# A minibinder against a helix-turn-helix regulator

A phenylalanine projects from a helix of our target, a helix-turn-helix transcriptional regulator from Bacteroidota. What should a binder set against that ring and the surface around it? We begin with a 90-residue minibinder. Every structure and outcome here comes from computation, and none is measured in the laboratory.

Target: MNLGETIKLLRKRNGLNQSQLAELCEITVTYLSLIENGKKEPTLSLLKTIANSLQVPLPILLFSALTEEDIPESRKELFSVIKPSIDSMLHNLIDDNVDSKS

Starting binder: DGEFEERLQELFEEYEDDELMQRVLERIAEVLAAAESKQVRRFVEGLGAKFAAEVKKAKEAGDEERAEDIVEFFAEIFEELKKLIKEANQ

Predicted structure:
């Protein structure tokens, strides 16, 4: 699971830099950077706060962090077919929450 | 919302004799019943539609074994998504 990359992607889609998201989550920029680079695992409580700040439901954040490493070898080809659609639907969720379309 | 659930019922009727598609539609309905927000429902709908399209593609290619593999993988993935949805509602 690549949770840090998913958070980074969603942060950028929300138009936030690291300092802005860190402030919303009441953590240091350094700690957020470590989370985004996969060097620290956030607590469940922090993940809920991050998900709320990024305007994405927590189950979708976690589901979208799945990678081929989480998938049995026999399923990796099928996962590669659906993963682009998962990523695309994440982008659409952010657009629905932000008035960027209006 | 009502439009998606009406469409889902139409799909159950359209694919009444398609066992693989029935399994896909049933799993979608199960996860939608657990979803509490429009965002989660739309995500479930979109992912379900992708899997349904891949099943149709495999069947049109005559690859019944692949169609069954897709349905089994879909069930595994949607069961995990359902668990995550339920855990988030604690």
């Amino acid at each position: 699971m690549n949770l840090g990359e998913t958070i980074k992607l969603l942060r950028k889609r929300n138009g936030l830099n690291q300092s802005q998201l860190a402030e919303l989550c009441e953590i240091t920029v350094t700690y957020l950077s470590l989370i985004e680079n996969g060097k620290k695992e956030p607590t469940l409580s922090l993940l809920k706060t991050i998900a709320n700040s990024l305007q994405v439901p927590l189950p979708i954040l976690l589901f979208s962090a799945l990678t081929e490493e989480d998938i049995p070898e026999s399923r990796k080809e099928l996962f590669s077919v659906i993963k682009p659609s998962i990523d695309s639907m994440l982008h659409n969720l952010i657009d629905d929450n932000v008035d960027s379309k209006s | 919302d009502g439009e998606f659930e009406e469409r889902l019922q139409e799909l159950f009727e359209e694919y009444e004799d398609d066992e693989l598609m029935q399994r896909v539609l049933e799993r979608i309905a199960e996860v939608l019943a657990a979803a509490e927000s429009k965002q989660v429902r739309r995500f479930v709908e979109g992912l379900g539609a992708k899997f349904a399209a891949e099943v149709k593609k495999a069947k049109e290619a005559g690859d019944e074994e692949r169609a069954e593999d897709i349905v089994e993988f879909f069930a595994e993935i949607f069961e995990e998504l359902k668990k995550l949805i339920k855990e988030a509602n604690q």

The ring is the target's F63, and the binder faces it with helices 3 and 4. Each step mutates the baseline, the best design so far. Mutations always belong to the binder, and the partners they touch belong to the target.

## The patch around target L78 and the face around F63

On helix 3, R42 forms a salt bridge with target D96, and K50 lies against I82 and S85. On helix 4, F73 nestles among target R75, L78, F79 and I82. After R42I+K50R+F73L, does the binder hold on more or less avidly? Far less avidly, the prediction says. The salt bridge disappears and the leucine keeps only R75 and L78, although the arginine adds a hydrogen bond to S85. Either loss could matter, and this step cannot separate them.

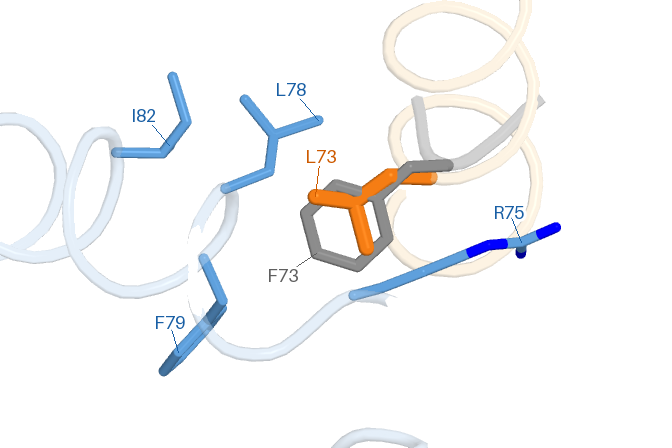
F73L beside target R75, L78, F79 and I82, with the old side chain gray, the new one orange and target residues blue. Only one of the repeated predictions is pictured each time, with dashes for its possible hydrogen bonds; some don't hold up in repeat predictions, and the text doesn't count them.

Suppose the ring in that patch gains a hydroxyl. Is F73Y bad news for binding? Yes, predicted binding suffers. Tyrosine still meets target R75, L78 and F79 but loses I82. A polar tip probably sits awkwardly in such a greasy place.

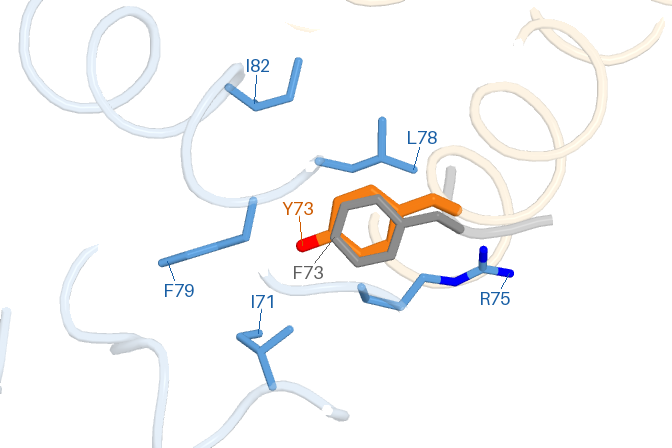
F73Y with target I71, R75, L78, F79 and I82.

Binder L81, on helix 4, rests on target F63. True or false: L81H strengthens binding. False; computed binding gets weaker. Histidine touches target L62, F63 and L66 and hydrogen-bonds to the backbone of the first two, while binder L84 slips off P59 and F63. The new bonds may not repay the cost of burying a polar ring.

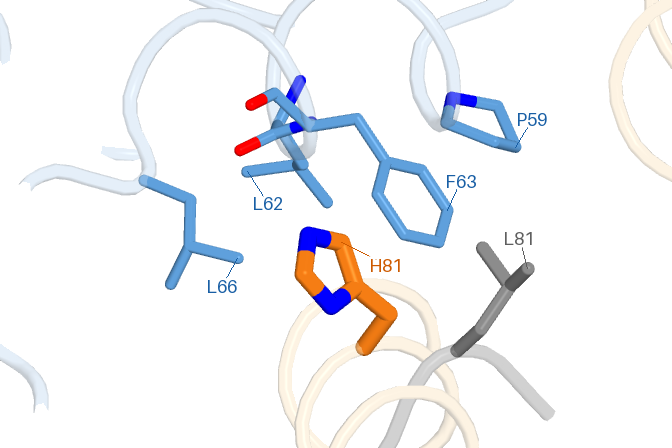
L81H with target P59, L62, F63 and L66.

Binder G46 grazes target M89, F73 fills its patch, and L84 covers P59, L62 and F63. Does G46R+F73N+L84A make a better binder? No, a far worse one in the model. The complex cannot be placed reliably, so we have no new contacts to read. Stripping away two large hydrophobic side chains is a plausible cause.

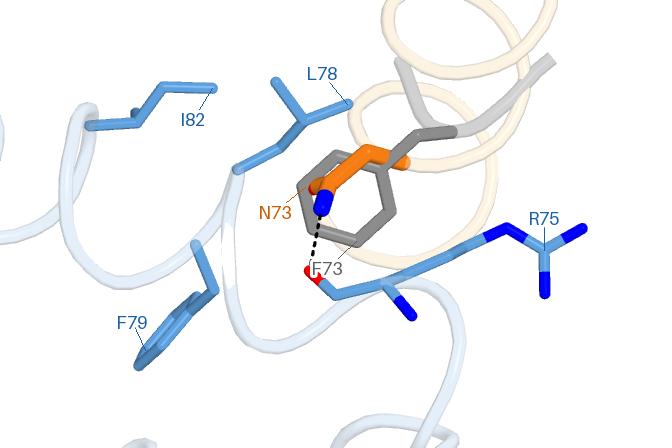
F73N with target R75, L78, F79 and I82.

Return to the ring among target R75, L78, F79 and I82. Should we expect F73L alone to keep, gain or lose binding? It is likely to lose a great deal. Again no trustworthy arrangement emerges. Leucine is hydrophobic too, so the patch seems to need the size or flatness of phenylalanine.

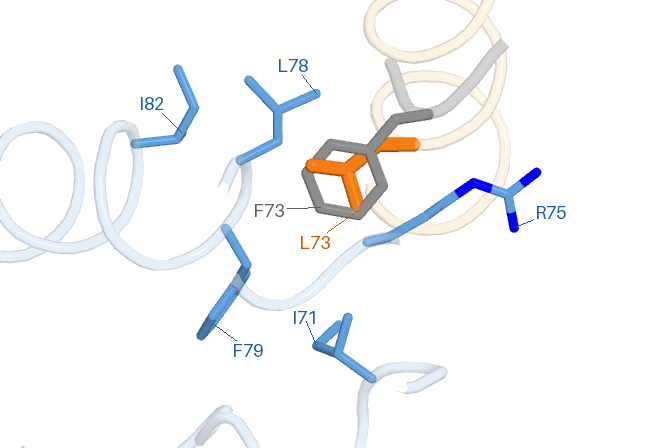
F73L with target I71, R75, L78, F79 and I82.

## The rim and the contacts beside it

Binder E80, on helix 4, has no lasting partner. After E80R, is binding more or less avid? More avid, by prediction, and this becomes the baseline. Arginine reaches target L66. Its long stem can cover the leucine, and a positive charge may suit the nearby target D70 better than a negative one.

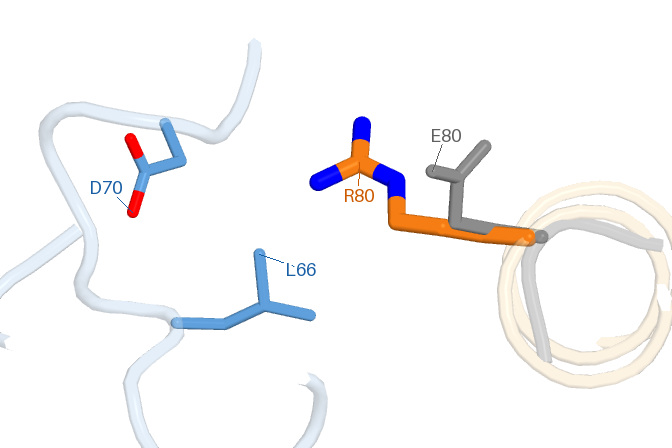
E80R with target L66 and D70.

Binder L32 on helix 2 and E87 on helix 4 make no regular contact, and G46 only brushes target M89. Is L32Y+G46Q+E87L bad news? No, good news: modelled binding rises, and all three mutations carry forward. Glutamine lies against M89 and leucine against target L44, while the tyrosine stays out of contact. Binder A88 also reaches target L58, and the backbone of binder Q90 hydrogen-bonds to K48. A broader interface probably helps, though no single mutation can claim the credit.

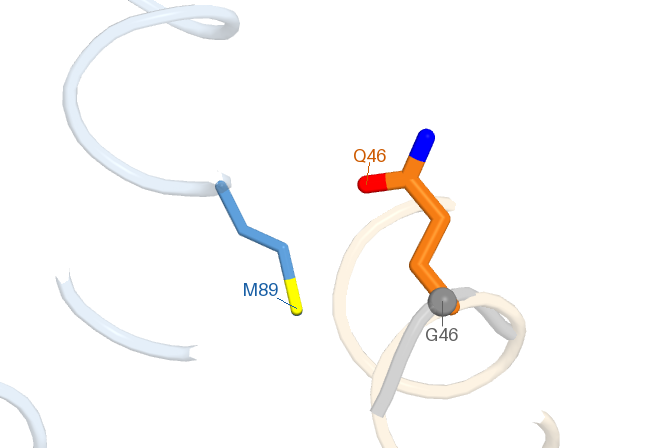
G46Q with target M89.

In this baseline, F73 still sits among target R75, L78, F79 and I82. True or false: F73L now strengthens binding. False; predicted binding is far weaker. Yet leucine touches the same partners and adds I71, so the contacts do not explain the loss. Perhaps it reaches them without filling the space as a ring does.

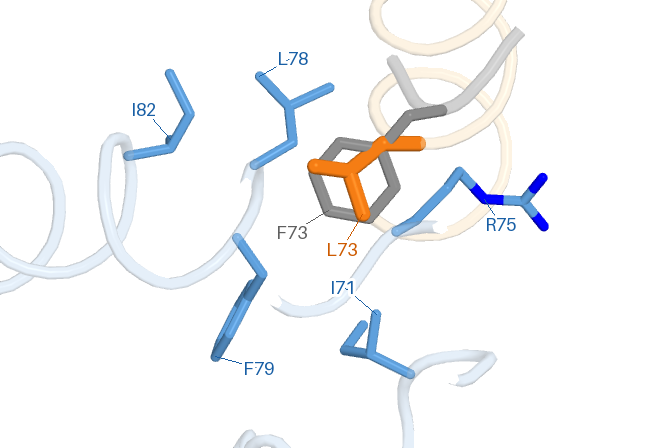
F73L on the updated baseline, with target I71, R75, L78, F79 and I82.

## Along helices 3 and 4

Binder Q39, on helix 3, hydrogen-bonds to target N97 and the backbone of Q55, and touches P57 and L93. K50 meets target S85, and L81 meets F63. Does Q39P+K50R+L81F make a better binder? No, it is predicted to be about the same, and the baseline stays. Proline retains only P57. Arginine hydrogen-bonds to target S85 and the backbone of V81, while phenylalanine spreads across P59, I60 and F63. Gains may be offsetting losses.

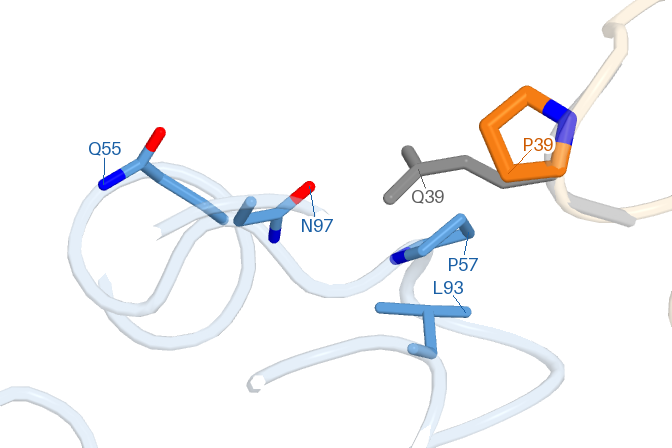
Q39P with target Q55, P57, L93 and N97.

Binder L47, on helix 3, touches target F63 and M89. On helix 4, R66 pairs with target E77, R80 lies on L66, and L87 on L44. Will L47I+R66N+R80I+L87V keep, gain or lose binding? It is expected to lose heavily. The isoleucine at 47 trades F63 for I86, the salt bridge goes, and position 80 nearly lets go of L66. Valine still reaches L44. The side chains at 66 and 80 may simply be too short, but the blame cannot be divided.

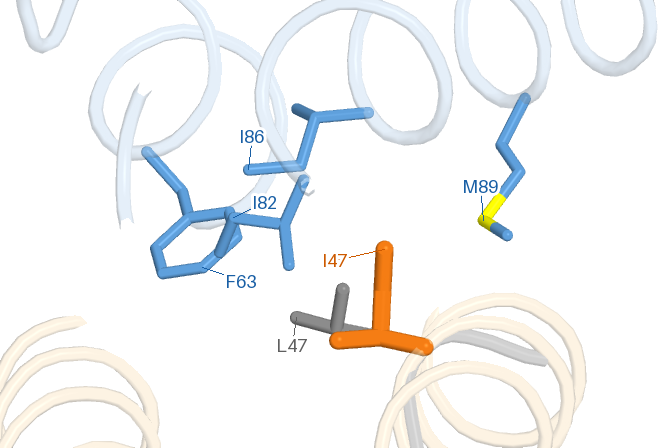
L47I with target F63, I82, I86 and M89.

Binder A29 on helix 2 and G48 on helix 3 have no stable partners. V40 touches target P57 and I60, and L84 covers P59, L62 and F63. After A29R+V40T+G48A+L84M, is binding more or less avid? More avid, the model suggests, and this is our new baseline. Methionine keeps the leucine's partners and extends to target L66, which binder R80 leaves. Threonine only skims its neighbours, and positions 29 and 48 remain out of contact. Binder F74 and I77 now meet target I82 in place of binder F51. Methionine's reach could help, as could alanine steadying the helix, but neither is tested alone.

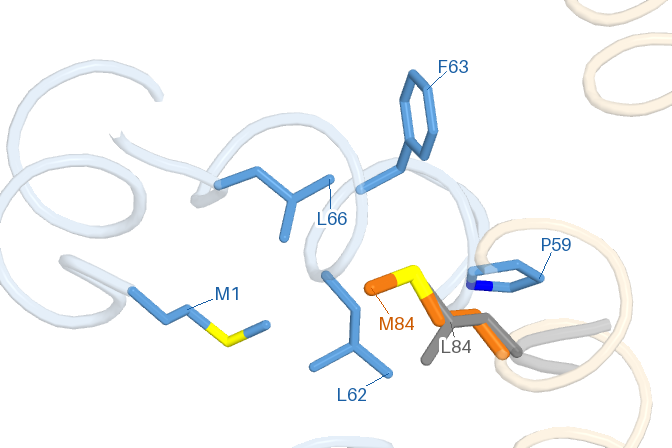
L84M with target M1, P59, L62, F63 and L66.

Binder F43, on helix 3, spans target I60, F63 and M89. L47 also touches F63, and A88 fits against L58 and P59. Is F43M+L47N+A88L bad news? Yes, computed binding suffers badly. The model finds no convincing way to dock the pair. Losing a ring and putting a polar group near F63 may spoil the core, and leucine may crowd position 88.

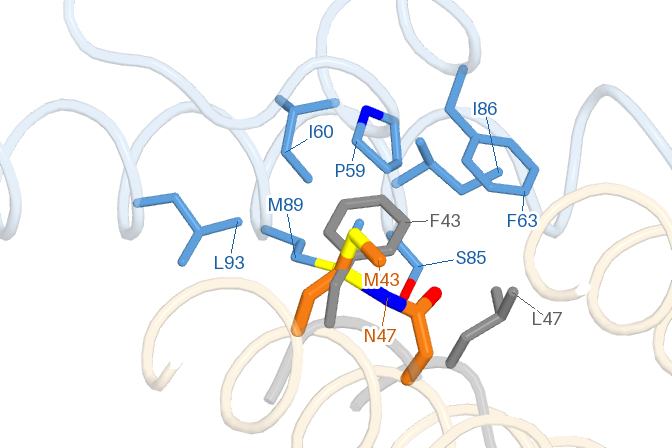
F43M and L47N with target P59, I60, F63, S85, I86, M89 and L93.

Binder K50 rests on target S85, D69 grazes R75 and L78, and L81 touches F63. True or false: K50R+D69E+L81F strengthens binding. False; predicted binding is essentially unchanged, so we keep the baseline. Arginine again hydrogen-bonds to target S85 and the V81 backbone, glutamate stays marginal, and phenylalanine adds P59. Both K50R and L81F appear tolerated, and extra contacts need not bring a gain.

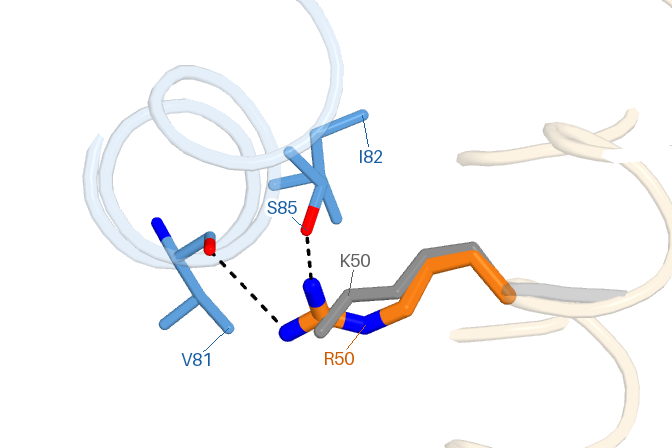
K50R with target V81, I82 and S85.

## The charged edge and its neighbours

Binder R66 pairs with target E77, and binder E76 with target R75. R80 now hydrogen-bonds to the backbone of target D70. Does R66H+E76R+R80E make a better binder? No, the prediction is far worse. Both salt bridges and the hydrogen bond vanish. The reversals put positive charge near R75 and negative charge near D70, so repulsion probably contributes.

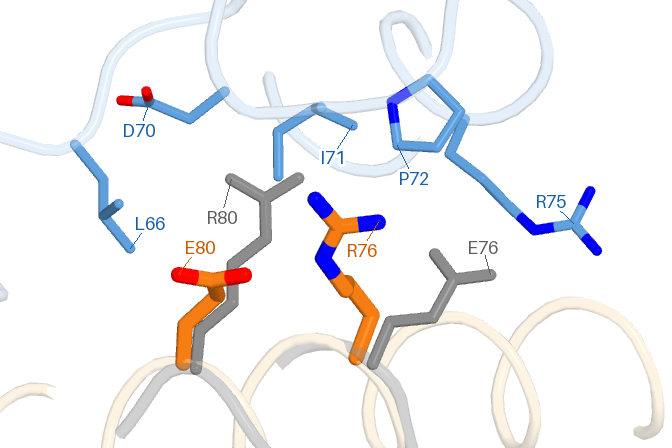
R80E and E76R with target L66, D70, I71, P72 and R75.

Binder L47 leans on target F63, E54 brushes V81, and E72 forms another salt bridge with R75. Will L47V+E54R+E72D keep, gain or lose binding? A large loss is expected. Valine meets M89 instead of F63, arginine finds I82, and aspartate holds R75 only by a backbone hydrogen bond. The shorter side chains at 47 and 72 seem unable to reach as before.

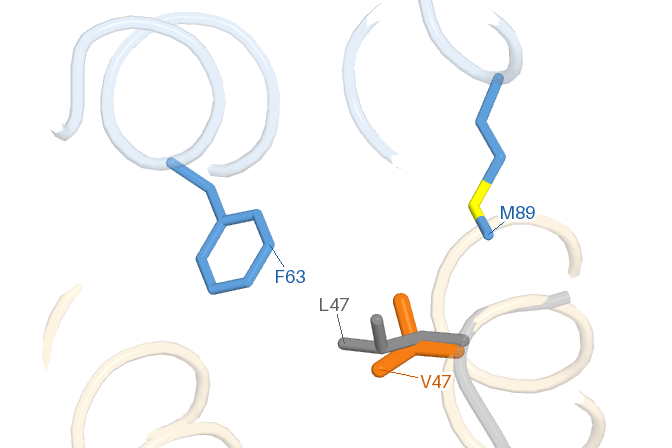
L47V with target F63 and M89.

Binder K38 has no fixed partner, R66 pairs with target E77, F73 occupies its patch, and A88 adjoins L58 and P59. After K38N+R66Q+F73I+A88K, is binding more or less avid? Much less avid, according to the model. The salt bridge breaks and isoleucine misses target I82. Lysine keeps the alanine's partners, and asparagine has none. Binder L47 also leaves F63. The F73 ring is a likely part of the loss, given the earlier single mutations.

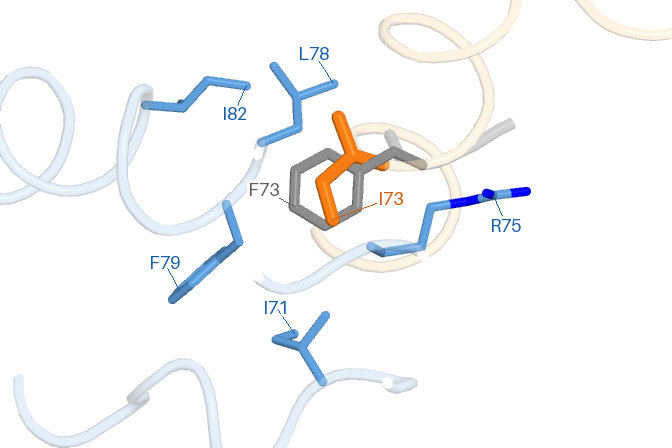
F73I with target I71, R75, L78, F79 and I82.

Binder Q39 holds the backbone of target Q55 and touches P57 and L93. F43 spans I60, F63 and M89, and E76 pairs with R75. Is Q39M+F43Q+E76Q bad news? Yes, predicted binding falls sharply. No dependable binding geometry remains. A polar amide replacing the F43 ring is a reasonable suspect, though a charge goes too.

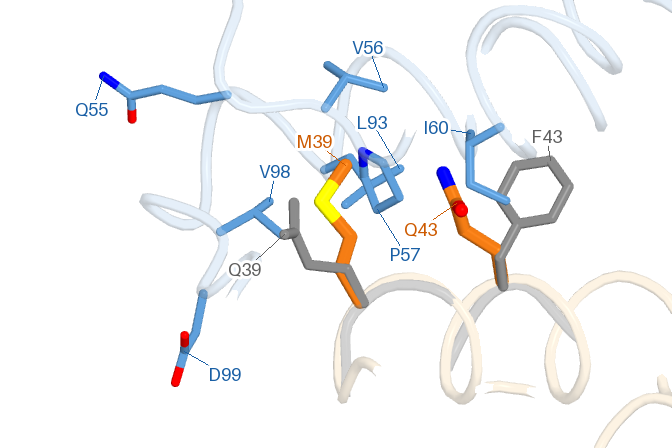
F43Q and Q39M, laid onto the earlier design's pose, with target Q55, V56, P57, I60, L93, V98 and D99.

Consider Q39 with those same partners, Q46 on target M89, and F73 in its patch. True or false: Q39G+Q46G+F73L strengthens binding. False; modelled binding is far weaker. The glycines scarcely touch the target and may loosen helix 3. Leucine keeps the ring's partners and adds I71, as it did when F73L alone fared so poorly.

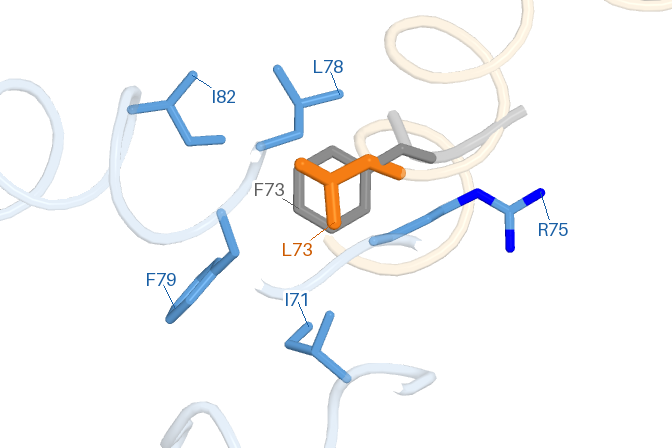
F73L in this combination, with target I71, R75, L78, F79 and I82.

## What the target asks of a binder

The best design carries A29R+L32Y+V40T+G46Q+G48A+E80R+L84M+E87L. It is predicted to bind far better than the start, with a confidently modelled interface.

Final binder: DGEFEERLQELFEEYEDDELMQRVLERIREVYAAAESKQTRRFVEQLAAKFAAEVKKAKEAGDEERAEDIVEFFAEIFERLKKMIKLANQ

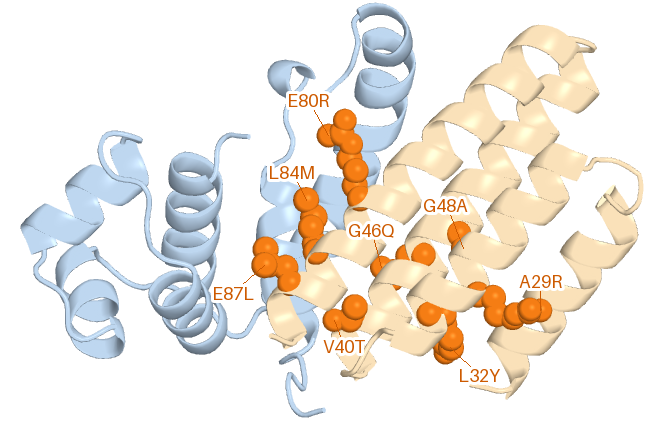
The final complex, with the target pale blue, the binder pale orange and side chains that differ from the start as orange spheres.

The predictions favor phenylalanine at binder position 73, against target R75, L78, F79 and I82. This is the clearest lesson, since tyrosine and leucine each do worse on their own. Around target F63, they favor hydrophobic side chains at binder F43, L47, I77, L81 and M84. Phenylalanine seems acceptable at 81, while histidine is disfavored.

At the edge, they favor arginine at binder position 80, the only improvement isolated in a single mutation. They also favor keeping binder E72 and E76 opposite target R75, and binder R66 opposite target E77. Binder Q46 on target M89, L87 on L44 and a small A88 beside P59 complete the surface, though these and the salt bridges are tested only in combinations.

The changes to avoid, by these predictions, are replacing the F73 ring, making the core polar, and shortening or reversing the charged side chains that reach the target.